The site considered here asks a binder to cover nonpolar side chains on a largely helical surface while also satisfying the glutamines, arginines and exposed backbone groups among them. It belongs to an HTH merR-type domain-containing protein from Streptosporangiales, and the binder is an antibody Fv. All structures and binding outcomes below come from a structure prediction model, not from measurement.

Target sequence: MSSLPIDDSQAALYTVGQVAAMLSVQQAFLRRLDEHEVVSPRRSPGGQRRYSRHEITLVQYVVRLTDEGMTLAAIRRILELEGELRVAHRRIAELEAELGQASRRRSTR

Starting Fv: VH: QVQLVQSGAEVKKPGASVKVSCKASGYISDLSVVHWVRQAPGQGLEWMGYINPELGLIKYNEKFKGKATMTSDTSASTAYMELSSLRSDDTAVYYCARWNFDPDESRLYWGQGTTVTVSS VL: DIVMTQSPSTLSASVGDRVTITCKASQSDIDNLAWYQQKPGKAPKLLISDISTLESGVPSRFSGSGSGTEFTLTISSLQPDDFATYFCQQYSLAPWTFGQGTKLEIK

Predicted starting complex, target first:
């Protein structure tokens, strides 16, 4: 909850060159992740890829999965499923909170 | 800016261990990466590995697996490298280097180097 | 491992000269390449990153270029402070590898 972009883990701030240096990977590898829709950063007005802190962490996770021998297609599917699971868990937590509120209202007079 | 200060020079006998420290002062990004590089007398620079404490990732040059152990203390902004079973060919200056990534400006900072001398 | 080979090993030049140092990689697809300056008893100083990006605070007389397997560092007008050893370094693939160095000496 920040007024500055650098404090927002979703803010797209880092260049492909910075991320490549940070993670010791080729810039071409990062572009390939975008092309295969594994990690797809936003573009600046000048068309340059910009990565968020979250996306940097995601790239590092992807690197680990490739080191384990996974294909980019498999990794894309894993990331998609993990995202769907997070959404489902968040929804379950919301519904459980609603049920708890409904129970409290019923038990009070 | 950021300043990296390494521990002082060490003289060791073969078979001993040494632990070199690299303490950062100034702002350190949670995405910063500490690299270790050595320079033997009259030789070029040789990358030993890196540690990214925010991601819990340690990556070693295969040449130094079993020789070097990298750790960090994030609360003290200090990285460590321990060299075990020292031999005379481990004599070198050992540098830490930190990439401190800022969206407007990324800077690579080097420590002053730690001379480790292994002699019998 | 990617071998980085610099030439020349030693270069003699005078203040005001234009000098060029080359660095050749043992394999292509190098896209993360840096140049460092090192003076005796000092840590390396980053001059150029990403082949051609001048680091903040580095004089504009330094420039980098190249692609594929061949890269150059150019000093357009040599100054007394520029006499040092220069290293190229690839960081496209682990392990990082450095060139053997080029010692730039005063003529």

Binder residues carry the prefix H: or L: for the heavy or light chain, and target residues have no prefix. Numbering is sequential along each chain. Each mutant is built on and compared with the baseline, the best design up to that point.

## Mutant 1: H:Y50F, L:D29I

In the starting design, H:Y50 in CDR-H2 grazes M22, L23 and S24, and the backbone of L:D29 in CDR-L1 hydrogen-bonds to Q26. With both replaced, predicted affinity falls sharply. No reliable pose emerges, so the cost could lie in the lost hydroxyl, the lost carboxylate or both.

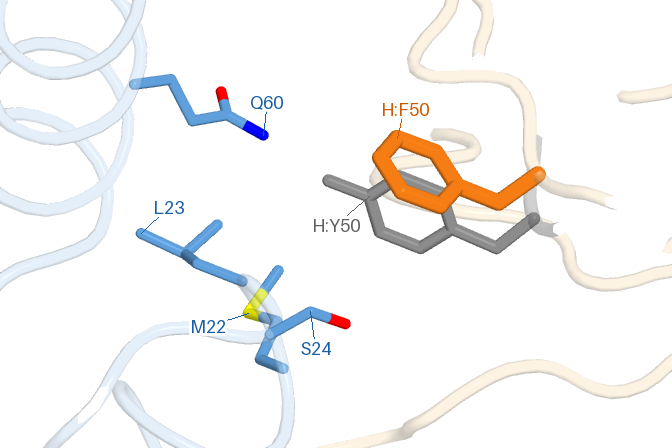
H:Y50F is shown near M22, L23, S24 and Q60, with the old side chain gray, the new one orange and target residues blue. Here and below, any dashes link polar atoms that lie close in one sampled model; the discussion ignores those that don't recur across predictions.

## Mutant 2: H:N100D, H:D104E

Neither original CDR-H3 residue has a stable contact with the target. The calculation favors the pair of mutations, and this mutant becomes the baseline. The new residues also lack stable contacts, but H:L57 now rests against L23 and L:D50 hydrogen-bonds to Q27, while L:S92 loses its packing with Q26. The benefit may be indirect, arising from loop shape or added negative charge.

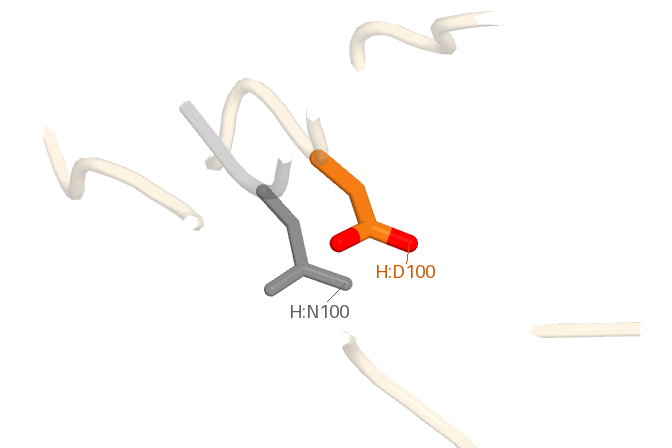
H:N100D is shown with no target residue near enough to draw.

## Mutant 3: H:L31F, H:F101I

H:L31 in CDR-H1 lies against Y14, M22 and R53, and H:F101 in CDR-H3 covers Q18, A21 and M22. The modelled interaction gets much weaker, and the Fv cannot be placed with confidence. Both mutations preserve hydrophobicity, which suggests that shape matters at one or both of these positions around M22.

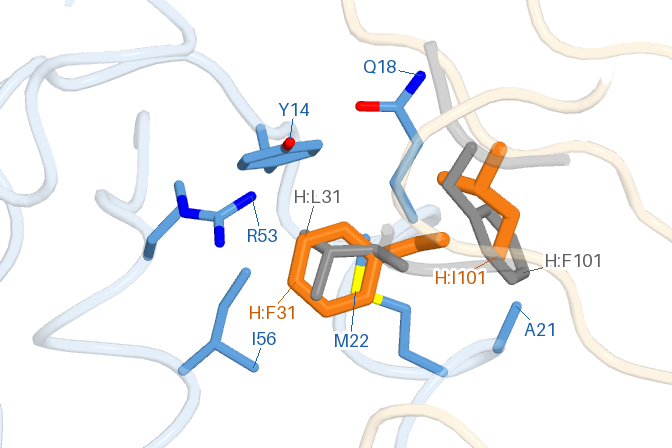
H:L31F and H:F101I appear with Y14, Q18, A21, M22, R53 and I56.

## Mutant 4: H:L57R, L:D31I

H:L57 in CDR-H2 contacts L23 and Q60. L:D31 in CDR-L1 sits against Q26 and Q27, and its hydrogen bonds reach the backbone of Q27 and A28. This combination is strongly disfavored and yields no dependable pose. Arginine would put a charge beside nonpolar L23, and an isoleucine side chain cannot accept hydrogen bonds from backbone amides, so either could be responsible.

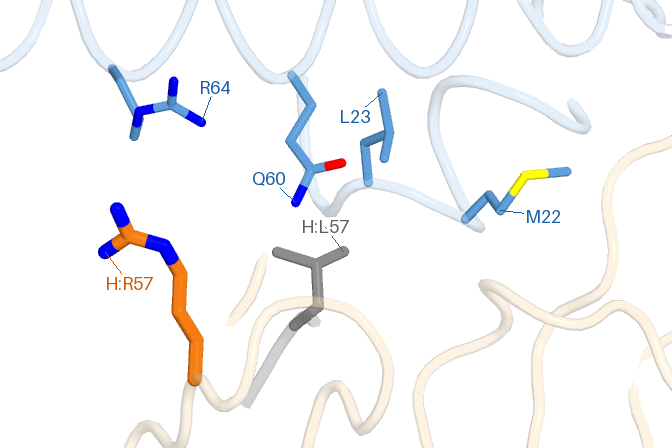
H:L57R is overlaid on the baseline pose beside M22, L23, Q60 and R64.

## Mutant 5: H:L57N, L:D29N

Asparagine replaces both H:L57, which touches L23 and Q60, and L:D29, whose backbone bonds to Q26. A large drop in predicted affinity follows. H:N57 only brushes Q60, and L:N29 holds no stable contact. Nearby, H:L55 trades M22 for Q60, and L:D31 loses its packing with Q26 and its bond to the A28 backbone. The mutations appear to loosen both loops, although their shares cannot be separated.

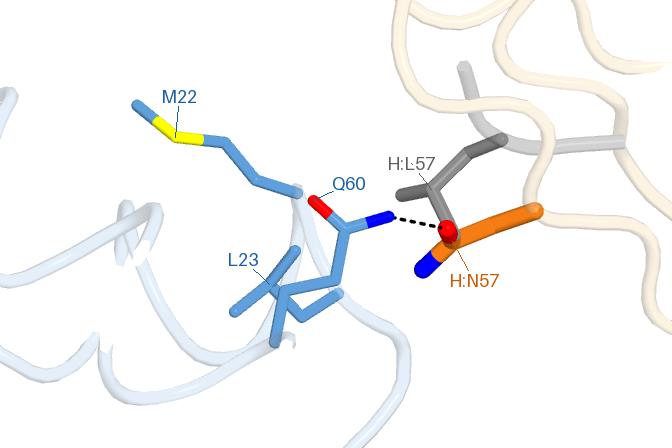
H:L57N is drawn with M22, L23 and Q60.

## Mutant 6: H:D30I, H:F101Y, H:L108I, L:D29N

H:D30 forms a salt bridge with R53, H:F101 covers Q18, A21 and M22, and the L:D29 backbone bonds to Q26. H:L108 has no persistent contact. The calculation disfavors this mutant by a wide margin and gives no trustworthy pose. A tyrosine hydroxyl may fit poorly against A21 and M22, but four simultaneous mutations leave the cause open.

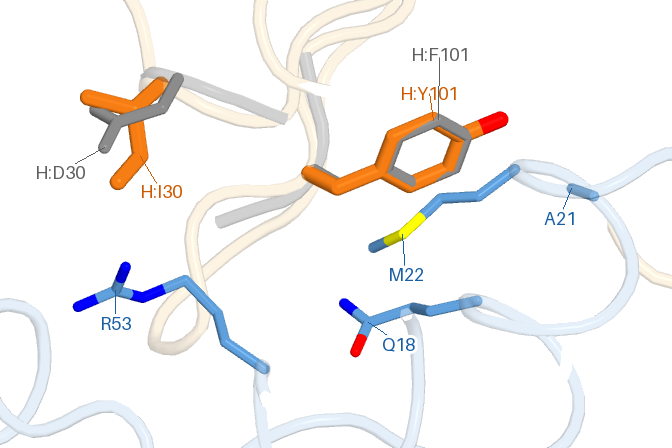
H:F101Y and H:D30I are shown with Q18, A21, M22 and R53.

## Mutant 7: H:E105S

H:E105 in CDR-H3 does not consistently touch the target. Predicted affinity is essentially unchanged by serine, and the baseline is kept. H:S105 makes no stable contact either, suggesting that the charge here matters little in this pose.

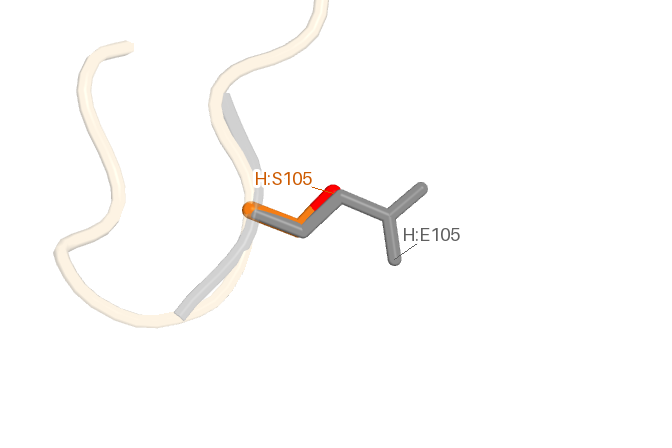
H:E105S appears with no target residue in drawing range.

## Mutant 8: H:V33S

H:V33 in CDR-H1 is packed against M22. With serine in its place the modelled interaction gets stronger, and the mutation is carried forward. H:S33 itself only skims M22, and the gains appear in CDR-H2. The H:Y50 hydrogen bond moves from the backbone of L23 to that of M22, and H:L55 picks up I56 and Q60 as H:L57 releases Q60. The smaller side chain plausibly gives this neighboring loop room to settle.

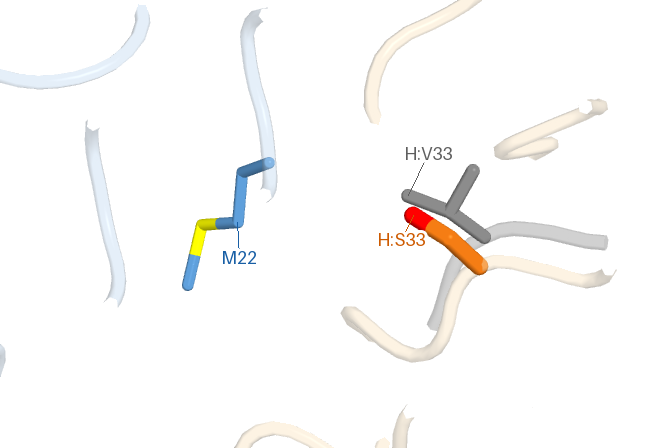
H:V33S is shown beside M22.

## Mutant 9: H:D30I, H:F101Y, L:D31I, L:A94T

H:D30 pairs with R53, and H:F101 lies over Q18, A21 and M22. L:D31 contacts Q26 and Q27 and bonds to the backbone of Q27 and A28, while L:A94 in CDR-L3 just reaches S24. Predicted affinity falls steeply, with no reliable pose to inspect. Three of these mutations occurred in earlier disfavored mutants, but never alone. Losing the aspartate that meets the target backbone is one plausible contribution.

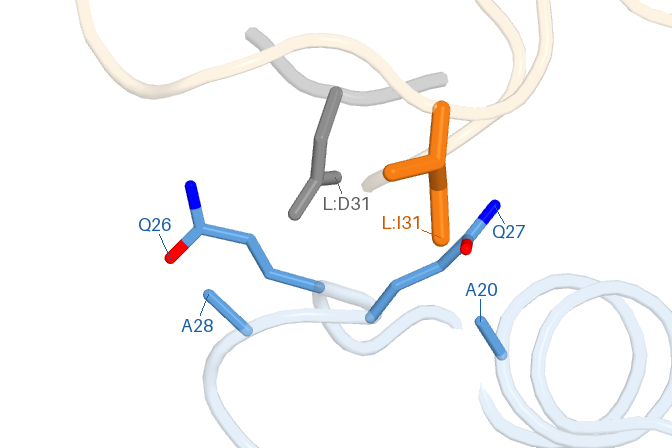
L:D31I is superimposed on the baseline pose with A20, Q26, Q27 and A28.

## Mutant 10: H:Y50P, L:S92E

H:Y50 now bonds to the M22 backbone and leans on S24, whereas L:S92 in CDR-L3 has only marginal contact with S24, V25 and Q26. The modelled interaction becomes far weaker and the pose is uncertain. Proline removes the ring and hydroxyl and may distort the strand, while glutamate may crowd the target loop.

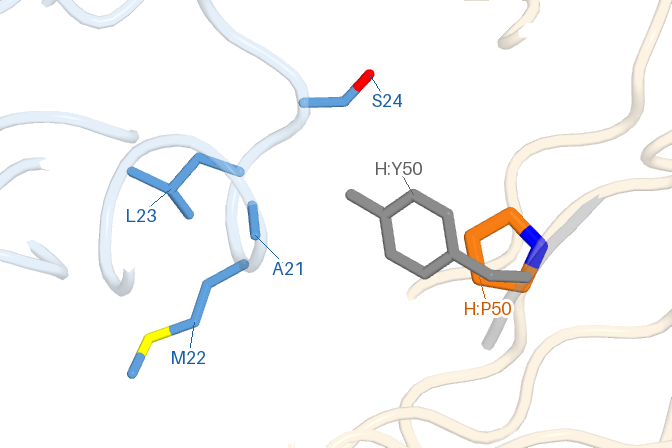
H:Y50P is laid onto the baseline pose near A21, M22, L23 and S24.

## Mutant 11: H:L55H, H:S106L

H:L55 nestles among M22, I56 and Q60, with a backbone hydrogen bond to Q60, and H:S106 in CDR-H3 hydrogen-bonds to Q18. The calculation heavily disfavors the mutant and finds no convincing placement. Either mutation could be a mismatch, since histidine brings polarity to a largely nonpolar patch and leucine has no hydroxyl to offer Q18.

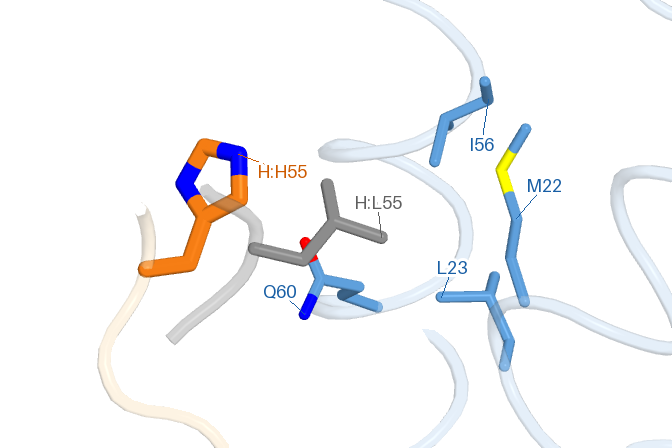
H:L55H is overlaid on the baseline pose with M22, L23, I56 and Q60.

## Mutant 12: H:V34I

H:V34 in CDR-H1 has no lasting contact with the target. The modelled interaction holds about level with isoleucine, so the baseline stands. H:I34 likewise stays off the target, and its extra carbon is probably accommodated within the Fv.

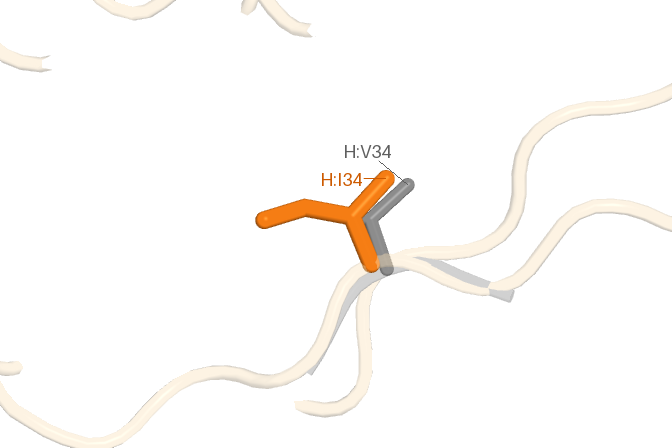
H:V34I is shown without target residues, none being close enough.

## Mutant 13: H:D30N, H:D102Y

H:D30 makes the salt bridge with R53, and H:D102 in CDR-H3 bonds to Q18 through its backbone. Predicted affinity stays about the same, and neither mutation is kept. H:Y102 retains the Q18 bond, as a backbone contact allows, but H:N30 loses R53. H:E104 gains backbone hydrogen bonds with L13 and Q18 and packing against R50, while H:P103 leaves Y14. Either the salt bridge is dispensable or the new contacts offset its loss.

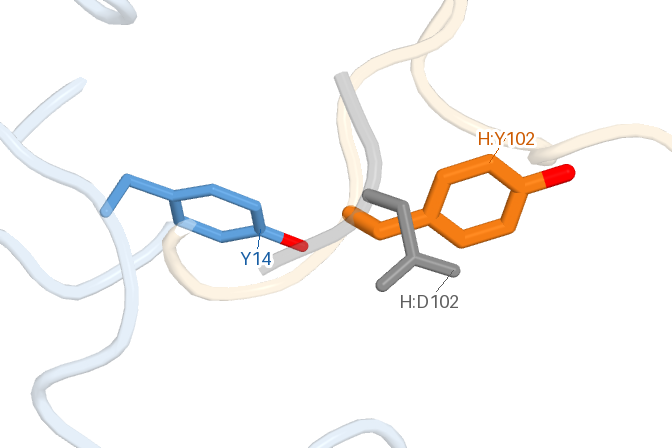
H:D102Y is drawn next to Y14.

## Mutant 14: H:V34I, H:N52F, H:W99L, H:E105S

Of the four original residues, only H:W99 in CDR-H3 has a stable target contact, with A21. Predicted affinity rises, and all four mutations enter the baseline. The pose shifts: H:F52 in CDR-H2 meets M22, H:L99 gives up A21, and the H:S105 backbone bonds to Q18. H:E104 gains backbone bonds with L13 and Q18 and packs against R50. In the light chain, L:D29 loses its bond to Q26, and L:D31 no longer packs against Q27 or bonds to its backbone.

H:V34I and H:E105S were each neutral alone, which points toward position 52, position 99 or a joint effect. Added nonpolar cover for M22 is a reasonable explanation, but no mutant isolates it.

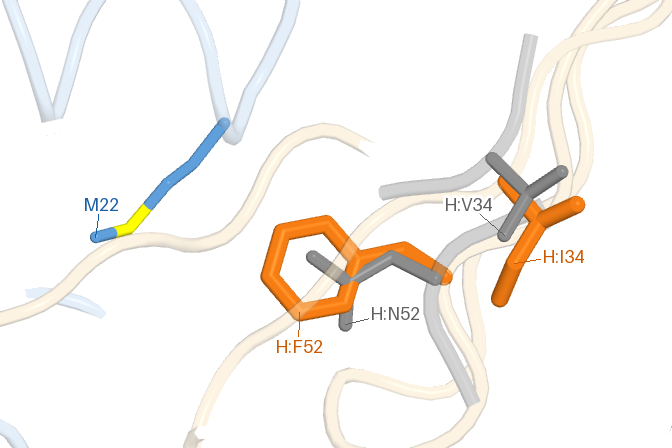
H:N52F and H:V34I are shown with M22.

## Mutant 15: H:F52L

H:F52 rests on M22. The calculation shows no clear preference between it and leucine, and phenylalanine is retained. H:L52 also packs against M22, suggesting that a nonpolar side chain can serve here without being aromatic.

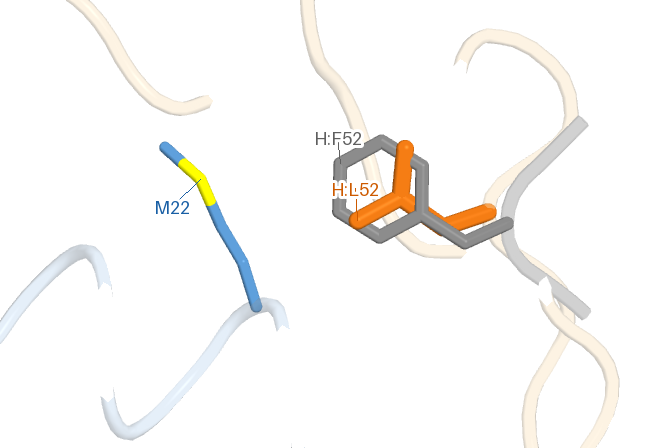
H:F52L appears beside M22.

## The resulting design

The best design overall is mutant 14, whose predicted affinity is far above that of the start and whose interface is modelled with confidence. It carries H:V33S, H:V34I, H:N52F, H:W99L, H:N100D, H:D104E and H:E105S.

Final Fv: VH: QVQLVQSGAEVKKPGASVKVSCKASGYISDLSSIHWVRQAPGQGLEWMGYIFPELGLIKYNEKFKGKATMTSDTSASTAYMELSSLRSDDTAVYYCARLDFDPESSRLYWGQGTTVTVSS VL: DIVMTQSPSTLSASVGDRVTITCKASQSDIDNLAWYQQKPGKAPKLLISDISTLESGVPSRFSGSGSGTEFTLTISSLQPDDFATYFCQQYSLAPWTFGQGTKLEIK

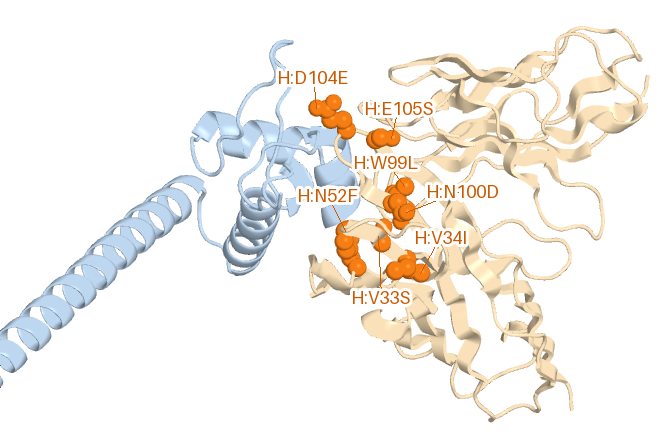
The whole final complex shows the target in pale blue, the binder in pale orange and side chains that differ from the start as orange spheres.

The predictions favor a nonpolar enclosure around M22, built from H:L31, H:F101, H:L55 and either phenylalanine or leucine at H:52, with the smaller serine preferred to valine at H:33. H:L57 extends this surface to L23, and H:P103 covers I6, L13 and Y14.

Around that center, the favored model supplies polar partners. H:Y50 bonds to the M22 backbone, H:K59 to S24 and L:D31 to Q27, while H:S106 and the CDR-H3 backbone hold Q18. The acidic H:D30, H:E104 and L:D29 pair with R53, R50 and R31, respectively, although the first of these bridges appears replaceable.

The calculations argue against reshaping H:L31 and H:F101, placing polar residues at H:55 or H:57, removing the hydroxyls of H:Y50 or H:S106, and replacing the aspartates at L:29 and L:31. Each of these cautions rests on combined mutations, so they are best read as a pattern: the predictions favor closely fitted nonpolar side chains over M22 and L23, bordered by hydrogen-bonding and acidic groups.